Student: The target is a response regulator from an unclassified Roseateles, possibly just one domain of it.

Target sequence: MDEGLSVHRPSVAQLEPGCVHSLEPQKTAISARRSLLGLRHHGRHCWPRLGVNMAKKILIVEDQEEIRELIRVTLEFDDYEIHEAANGTEGLAQAQRLRPDLMLLDVMMPGGLNGLEVCQKVKADAGLKRTKVVLLTARGQEADKQAGAKAGADEYLIKPFSPLELMKVISKVIR

Starting binder: QEFFDFSADAAEIFERYRQFVRQQGDFFPIFAEKFARRYGRRSGARDARRLARRLRALRRRLVRLYRRVLLRQLEEVLRRQ

Predicted complex (target, then binder):
Amino acid sequence: MDEGLSVHRPSVAQLEPGCVHSLEPQKTAISARRSLLGLRHHGRHCWPRLGVNMAKKILIVEDQEEIRELIRVTLEFDDYEIHEAANGTEGLAQAQRLRPDLMLLDVMMPGGLNGLEVCQKVKADAGLKRTKVVLLTARGQEADKQAGAKAGADEYLIKPFSPLELMKVISKVIR
Amino acid sequence: QEFFDFSADAAEIFERYRQFVRQQGDFFPIFAEKFARRYGRRSGARDARRLARRLRALRRRLVRLYRRVLLRQLEEVLRRQ
């Protein structure tokens, strides 16, 4: 579905071939210096350091594809790097590899690890200290929020959730 | 016992649906602003109507997805008796 947008434009470098900016000043001596000084020439103001603007990583751990799709569509136009896992075991493995900024983690998942167990393991992992965990809970399990708090969850989102609820919770737990 | 839990679960799911319906007017402008910010930079050049059509299609997709998720949850609650 994303192919409909004009997403594969040439790099920006193609936008100004031979611009009057006339920078190759003096190209001979400057080109050698440029390899060393280029960063200093512009880095002070125009361009923030690249690492500071990296997209936040969100890992969705949810076995129901429709819920993963609802989350993806809701966040499609934000600058997040979205990753997905369909079960708790893969979710934990991906969390350890990716070190995401946020996990959206379903509590009730069939098979191996459930969401409370994954949350507990994530919060006990020193390499994941900055990972925030939002548990996705069903309404009939409201009484189990205490279990999520004991596992270390940062916030909760009750299914079915609206786009507003999702965006609000995400903005609350990540900057 | 199970009977009581069933009724409360169904009522809460219906309330979540009513809330979603009421909130559509609130989230669409936010969603549209994000869409325009992402794609409006160059496209504001010539084709605002095409962008508007795409935004409406995405809104409809969101509504359909939400309804499918909600209906599946309701079906599960009803199946448990």
């Amino acid at each position: 579905m994303d192919e409909g947008l004009s997403v594969h434009r040439p790099s920006v470098a193609q936008l100004e071939p031979g611009c009057v900016h006339s920078l190759e000043p003096q190209k001979t001596a400057i080109s050698a210096r440029r390899s060393l000084l280029g960063l200093r020439h512009h880095g002070r103001h125009c361009w923030p350091r690249l690492g500071v603007n990296m997209a936040k990583k969100i890992l969705i751990v949810e076995d129901q594809e429709e819920i993963r799709e609802l989350i993806r569509v809701t966040l499609e136009f934000d600058d997040y790097e979205i990753h997905e896992a369909a079960n708790g075991t893969e979710g934990l493995a991906q969390a350890q590899r990716l070190r995401p900024d946020l996990m959206l983690l379903d509590v009730m998942m069939p098979g191996g690890l459930n969401g409370l167990e994954v949350c507990q393991k994530v919060k006990a992992d020193a390499g994941l200290k900055r990972t925030k965990v939002v548990l996705l809970t069903a309404r009939g399990q409201e009484a189990d929020k205490q279990a999520g708090a004991k596992a270390g969850a940062d916030e909760y989102l009750i299914k079915p959730f609206s786009p507003l609820e999702l965006m609000k919770v995400i903005s609350k737990v990540i900057r | 016992q199970e009977f009581f839990d069933f009724s409360a679960d169904a009522a809460e799911i219906f309330e979540r649906y009513r809330q979603f319906v009421r909130q559509q007017g609130d989230f669409f402008p936010i969603f549209a602003e994000k869409f325009a910010r992402r794609y409006g930079r160059r496209s504001g050049a010539r084709d605002a109507r095409r962008l508007a059509r795409r935004l409406r299609a995405l809104r409809r997709r969101l509504v359909r997805l939400y309804r499918r998720v909600l209906l599946r949850q309701l079906e599960e609650v009803l199946r448990r008796q």

Tutor: Every structure and every change in binding here is a computed prediction, unconfirmed by measurement.

Student: In the first round, could Arg54→Ala with Val69→Arg cost the binder some of its grip?

Tutor: Yes, the predicted grip loosens sharply. Both positions lie in the binder's second helix, where Arg54 has no steady contact and Val69 rests against target Glu66 and Ile67. The variant has no reliable placement on the target. A long, charged arginine may not fit valine's space, though the mutations aren't tested separately. The starting binder remains the working design.

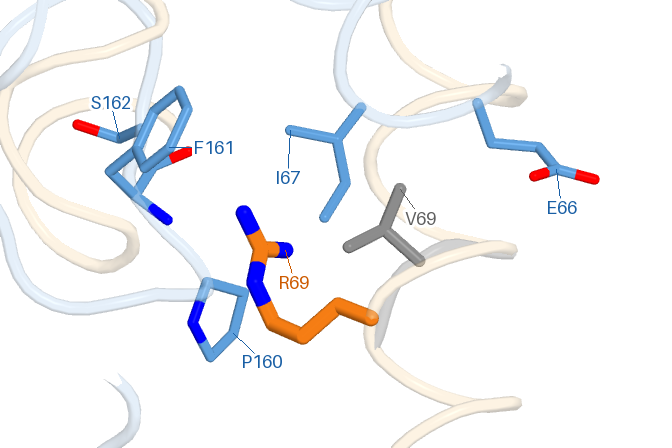
Val69→Arg on the earlier pose near target Glu66, Ile67 and Phe161, with the old side chain gray, the new one orange and target residues blue. Dashes in these pictures mark polar contacts in a single prediction; the discussion ignores those that don't recur across predictions.

Student: What do Phe31→Gln and Leu70→Tyr do to affinity?

Tutor: They reduce predicted affinity, so both are dropped. Phe31, in the first helix, touches target Thr74 and Phe77, while glutamine keeps only Phe77. Tyr70, in the second, meets target Pro160 as leucine does. The binder shifts, and its Tyr39 leaves Phe77. A polar amide may cover this patch poorly, but tyrosine's bulk could also matter.

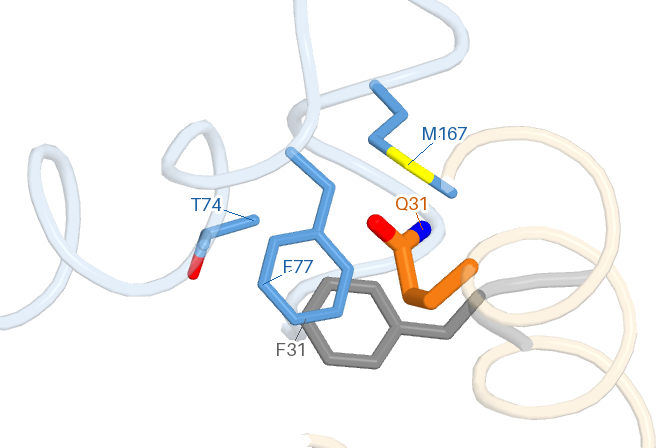
Phe31→Gln with target Thr74, Phe77 and Met167.

Student: Rank Val21→Gln plus Phe31→Met against the working design. Which binds more strongly?

Tutor: The variant appears stronger in the prediction and becomes the working design. Position 21, in the first helix, has no steady target contact either way. As the binder shifts, Met31 keeps target Thr74 and trades Phe77 for Met167. A flexible, nonpolar chain plausibly fits there better than a rigid ring, although Gln21 may share the credit.

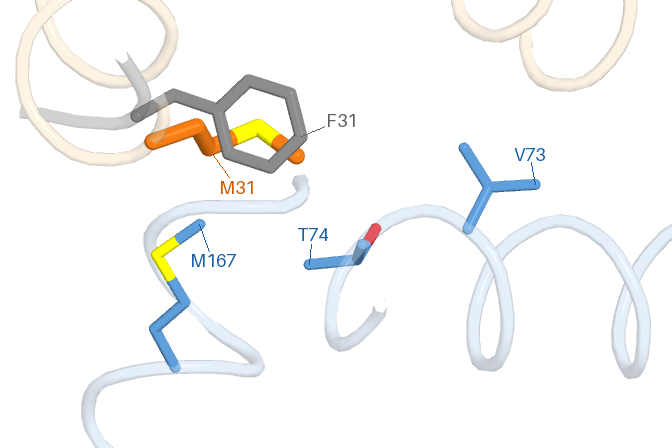
Phe31→Met with target Val73, Thr74 and Met167.

Student: Could Pro29→Tyr with Met31→Ala loosen the hold?

Tutor: Yes, the modelled hold loosens, and neither is kept. Position 29, in the first helix, stays without a steady partner. Ala31 touches target Phe77 instead of Thr74 and Met167, and the shifted binder loses the hydrogen bond from its Gln23 to target Ser162. Alanine is probably too short, though replacing proline may also reshape the helix.

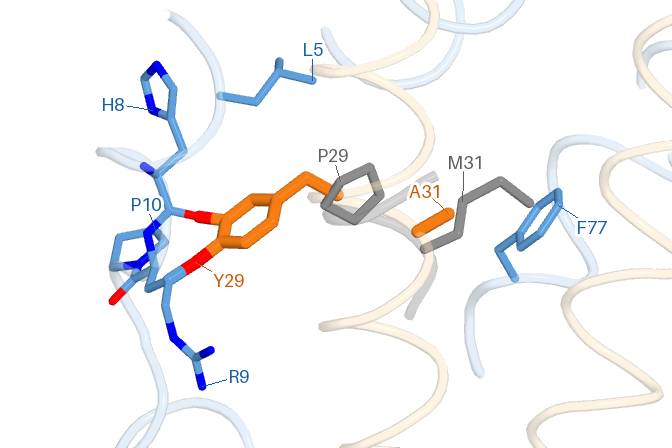
Pro29→Tyr and Met31→Ala with target His8, Arg9, Pro10 and Phe77.

Student: How does affinity respond to Arg38→Leu and Val69→Ala?

Tutor: Predicted affinity falls steeply, so the working design stands. Arg38, in the first helix, only brushes the target from Glu76 to Asp78, and leucine settles against Phe77. Ala69 meets target Leu70 in place of Glu66 and Ile67. Losing a positive charge beside acidic residues could hurt, as could losing valine's bulk.

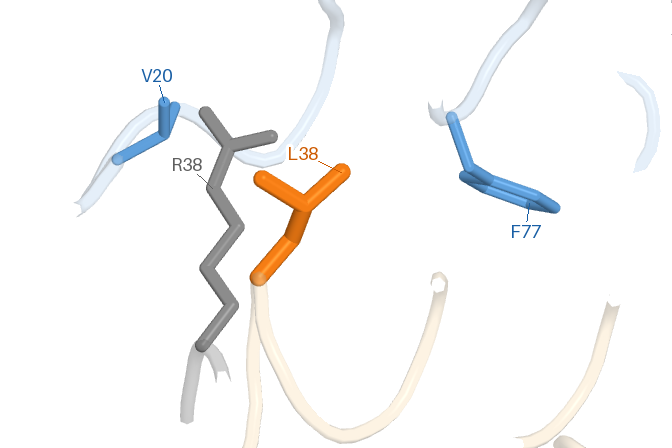
Arg38→Leu with target Val20 and Phe77.

Student: Which binds better, the working design or a variant with Leu51→Ile and Arg61→Met?

Tutor: The working design, by a wide predicted margin. Both sites are in the second helix. Leu51 has no steady contact, but Arg61 touches target Val73 and forms a salt bridge with Glu69, despite the target's positive Arg72 nearby. The variant has no dependable pose. Methionine cannot make that bridge, which is a plausible but unisolated cause.

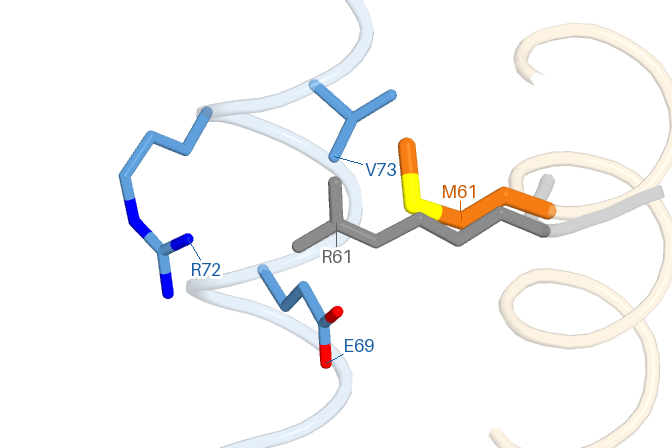
Arg61→Met on the earlier pose with target Glu69, Arg72 and Val73.

Student: Might Leu65→Phe cost some grip?

Tutor: Yes, a great deal of predicted grip, and leucine stays. From the second helix, Leu65 lies against the target's helix at Glu69 and Leu70. With phenylalanine, no convincing bound arrangement emerges. Both side chains are nonpolar, so size or shape is the likely problem.

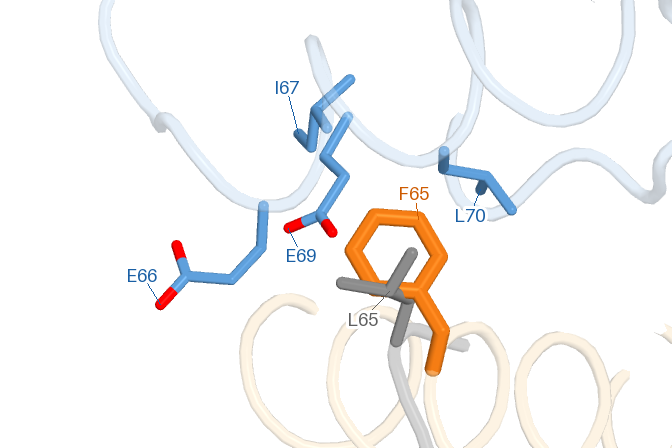
Leu65→Phe on the earlier pose with target Glu66, Ile67, Glu69 and Leu70.

Student: What happens to affinity with Leu55→Phe and Tyr66→Ser?

Tutor: It is predicted to drop, and both are discarded. In the second helix, Phe55 reaches target Phe77 where leucine has no steady contact. But Tyr66 leans on target Phe161, whereas serine merely grazes Leu70. The binder moves, its Met31 leaves Thr74 and Met167, and its Glu12 loses a salt bridge to Arg139. The tyrosine ring may help seat the binder.

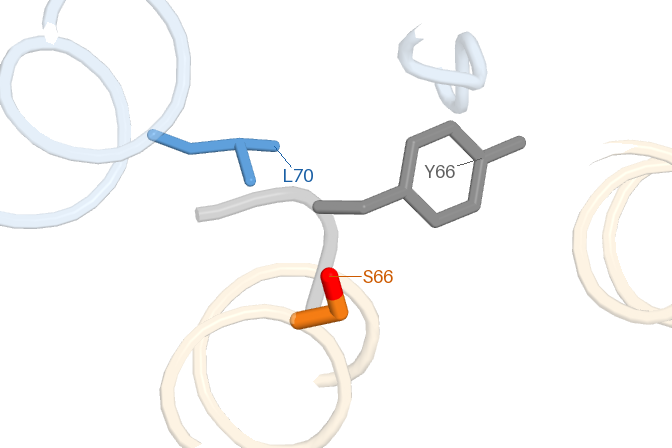
Tyr66→Ser with target Leu70.

Student: How does Leu74→Phe rank against the working design?

Tutor: The variant is predicted to bind more strongly and is carried forward. Neither side chain at this second-helix position steadily touches the target. The binder shifts, however, so that its Arg61 bridges to target Glu76, and its Tyr66 and Val69 reach Leu70. The benefit seems indirect, perhaps through packing within the binder.

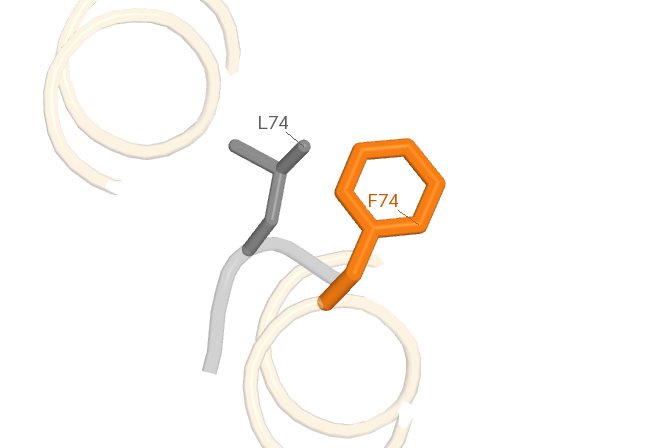
Leu74→Phe, with no target residue close enough to draw.

Student: Could Phe14→Val weaken the grip?

Tutor: Yes, the computed grip weakens greatly, so Phe14 stays. This first-helix position has no steady target contact before or after. Binder Arg16 gains a hydrogen bond to the backbone of target Ile158, but Tyr66 and Val69 lose target Leu70. The contacts hardly explain so large a loss; the ring may support the binder's own fold.

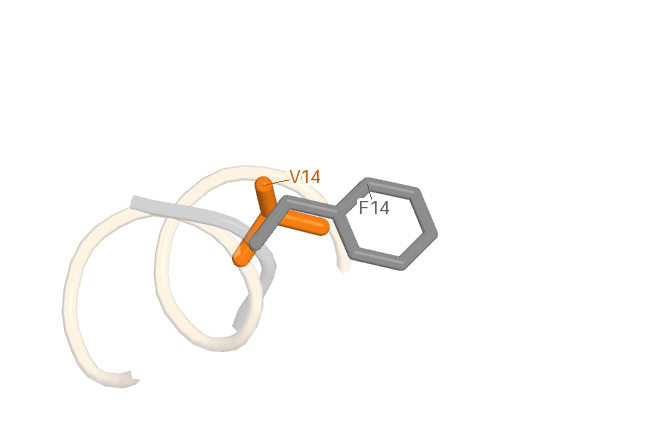
Phe14→Val, with no target residue close enough to draw.

Student: And what does Arg16→Trp do to affinity?

Tutor: It cuts predicted affinity severely and is rejected. Arg16, in the first helix, lies against target Pro160, hydrogen bonds to its backbone and forms a salt bridge with Glu165. The tryptophan variant finds no trustworthy pose. A bulky, neutral ring presumably cannot replace arginine's reach and charge.

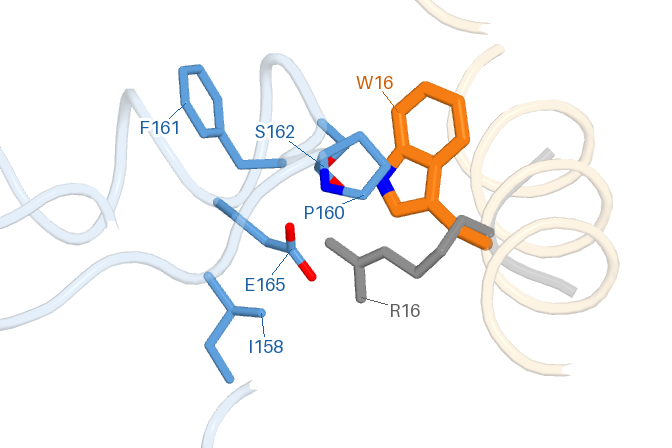
Arg16→Trp on the earlier pose with target Ile158, Pro160 and Glu165.

Student: Compare Asp26→Leu plus Arg38→His with the working design. Which holds more tightly?

Tutor: The working design is expected to hold far more tightly and stays. In the first helix, position 26 touches target Leu164 either way. Arg38 here rests on target Phe77 and hydrogen bonds to the backbone of Glu76 and Asp78, while histidine only skims Phe77. Both replacements of Arg38 suggest that a long, positive side chain suits this acidic stretch, though each comes with another mutation.

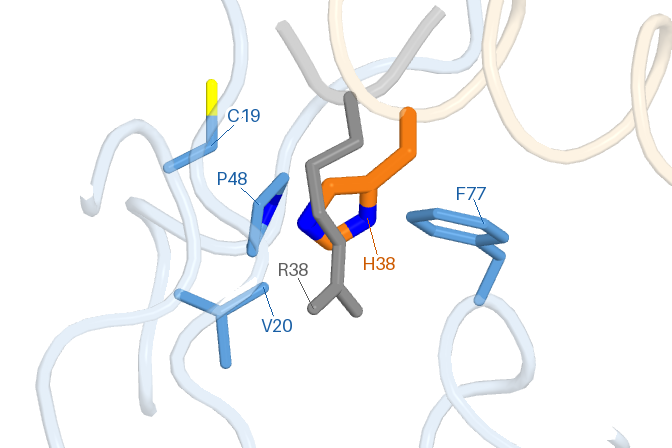
Arg38→His with target Cys19, Val20, Pro48 and Phe77.

Student: Would Val69→Gln cost the binder any grip?

Tutor: Yes, the predicted grip loosens, so valine stays. Val69 touches target Glu66, Ile67 and Leu70. Glutamine keeps Ile67 and turns toward Pro160 and Phe161, hydrogen bonding to the latter's backbone. The binder shifts, and its Arg61 loses the bridge to target Glu76. Together with the arginine and alanine variants, this suggests a site suited to valine's compact, branched shape.

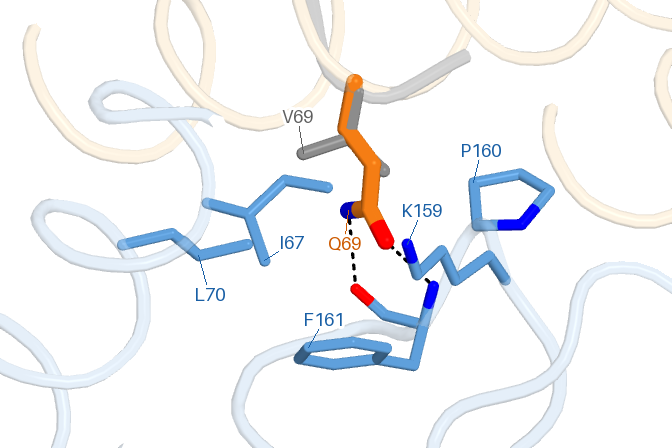
Val69→Gln with target Ile67, Leu70, Pro160 and Phe161.

Student: Where do Gly40→Ile and Tyr66→Val leave affinity?

Tutor: Lower, by prediction, and neither is adopted. Position 40, in the first helix, has no steady contact in either form. Tyr66 touches target Leu70 and Phe161 and hydrogen bonds to the Pro160 backbone, while valine scarcely reaches Leu70 and Pro163. Binder Arg61 also loses its bridge to Glu69. Like serine, valine seems too short, although losing glycine may contribute.

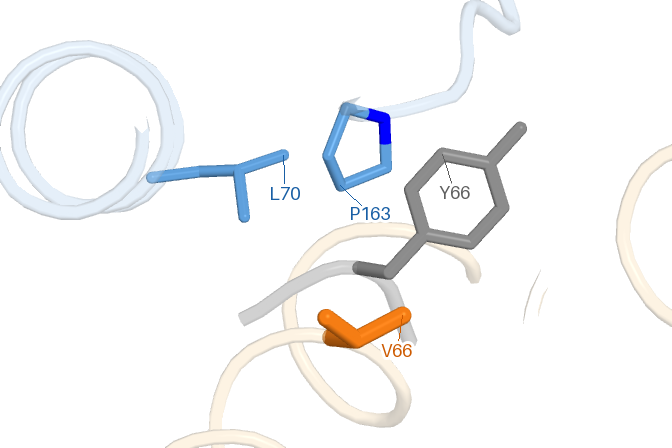
Tyr66→Val with target Leu70 and Pro163.

Student: Which is stronger, Leu65→Trp or the working design?

Tutor: The working design is predicted to be much stronger and is retained. Leu65 contacts target Glu69, Leu70 and Val73. Tryptophan loses Val73, and the binder's displaced Val69 lets go of Glu66 and Ile67. As with phenylalanine, the likely lesson is that an aromatic ring crowds this site.

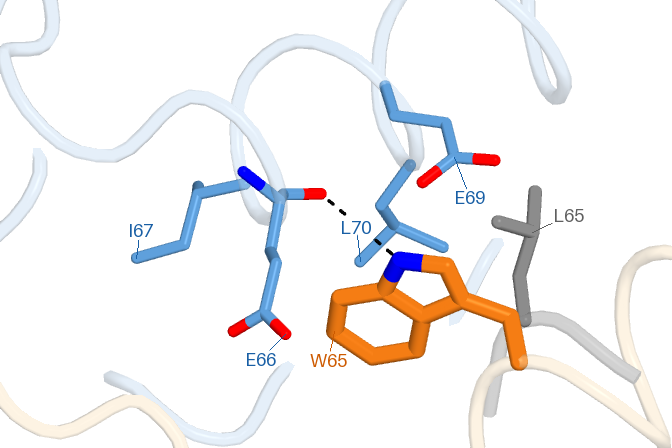
Leu65→Trp with target Glu66, Ile67, Glu69 and Leu70.

Student: Could Leu70→Ser cost some of the hold?

Tutor: Yes, the modelled hold slackens greatly, and leucine is kept. Binder Leu70 sits against target Pro160, which serine hardly reaches. The pose changes, separating binder Arg61 from target Glu76, and binder Tyr66 and Val69 from the target's own Leu70. A small, polar side chain probably leaves the proline ring poorly covered.

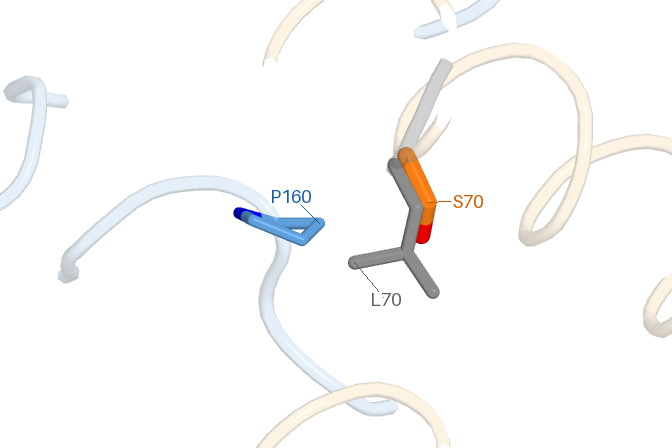
Leu70→Ser with target Pro160.

Student: What effect does Ala48→Pro have on affinity?

Tutor: It raises predicted affinity and joins the working design. Position 48, early in the second helix, makes no steady target contact with either residue. Binder Glu76 gains a hydrogen bond to target Gln64, while binder Tyr39 loses Phe77. Those changes don't clearly explain the gain; proline may stiffen the start of the helix.

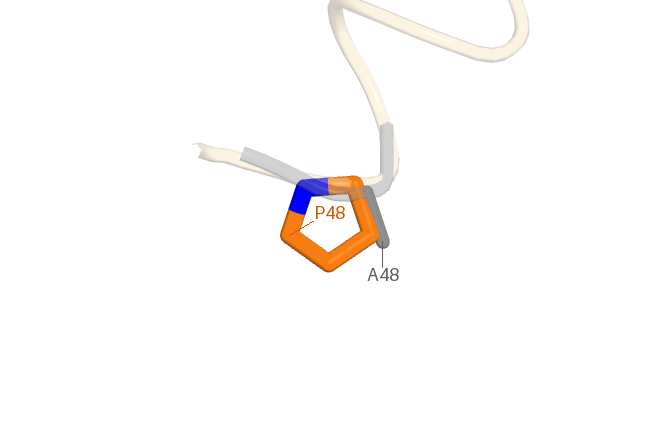
Ala48→Pro, with no target residue close enough to draw.

Student: Which design is best overall?

Tutor: The one carrying Val21→Gln, Phe31→Met, Leu74→Phe and Ala48→Pro. It is predicted to bind far better than the starting binder, with a confidently modelled interface.

Final binder: QEFFDFSADAAEIFERYRQFQRQQGDFFPIMAEKFARRYGRRSGARDPRRLARRLRALRRRLVRLYRRVLLRQFEEVLRRQ

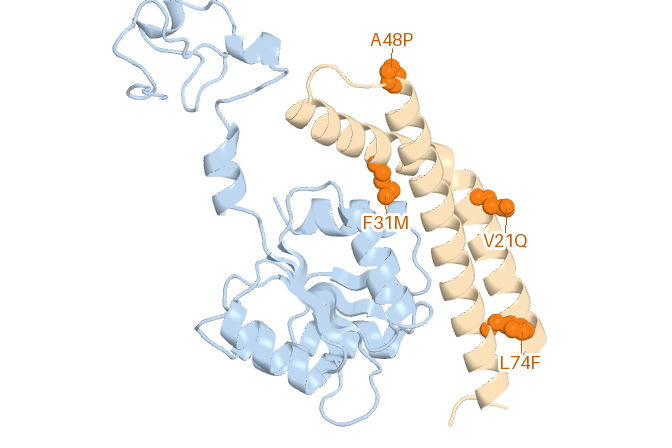
The final complex, with the target pale blue, the binder pale orange and side chains that differ from the start as orange spheres.

Student: So what does this target want from a binder?

Tutor: The predictions favor well-fitted nonpolar side chains along the target's helix and neighboring loop. Binder Leu65 and Val69 cover the stretch from target Glu66 to Val73, binder Leu70 covers Pro160, and Tyr66 reaches the target's Leu70. Met31 appears to suit target Thr74 and Met167, though it is never tested alone.

Around these, they favor long, positive side chains facing acidic groups: binder Arg16 for target Glu165, Arg38 for the loop around Asp79, and Arg61 for Glu69 and Glu76. The evidence is most direct for Arg16. Away from the interface, they favor the binder's Phe14, Pro48 and Phe74, perhaps for holding its shape.

They argue against aromatic rings at binder position 65, long polar side chains at 69, short ones at 31, 66 or 70, and giving up those arginines. A new contact or hydrogen bond is not enough to raise predicted affinity when it comes at the expense of the existing fit.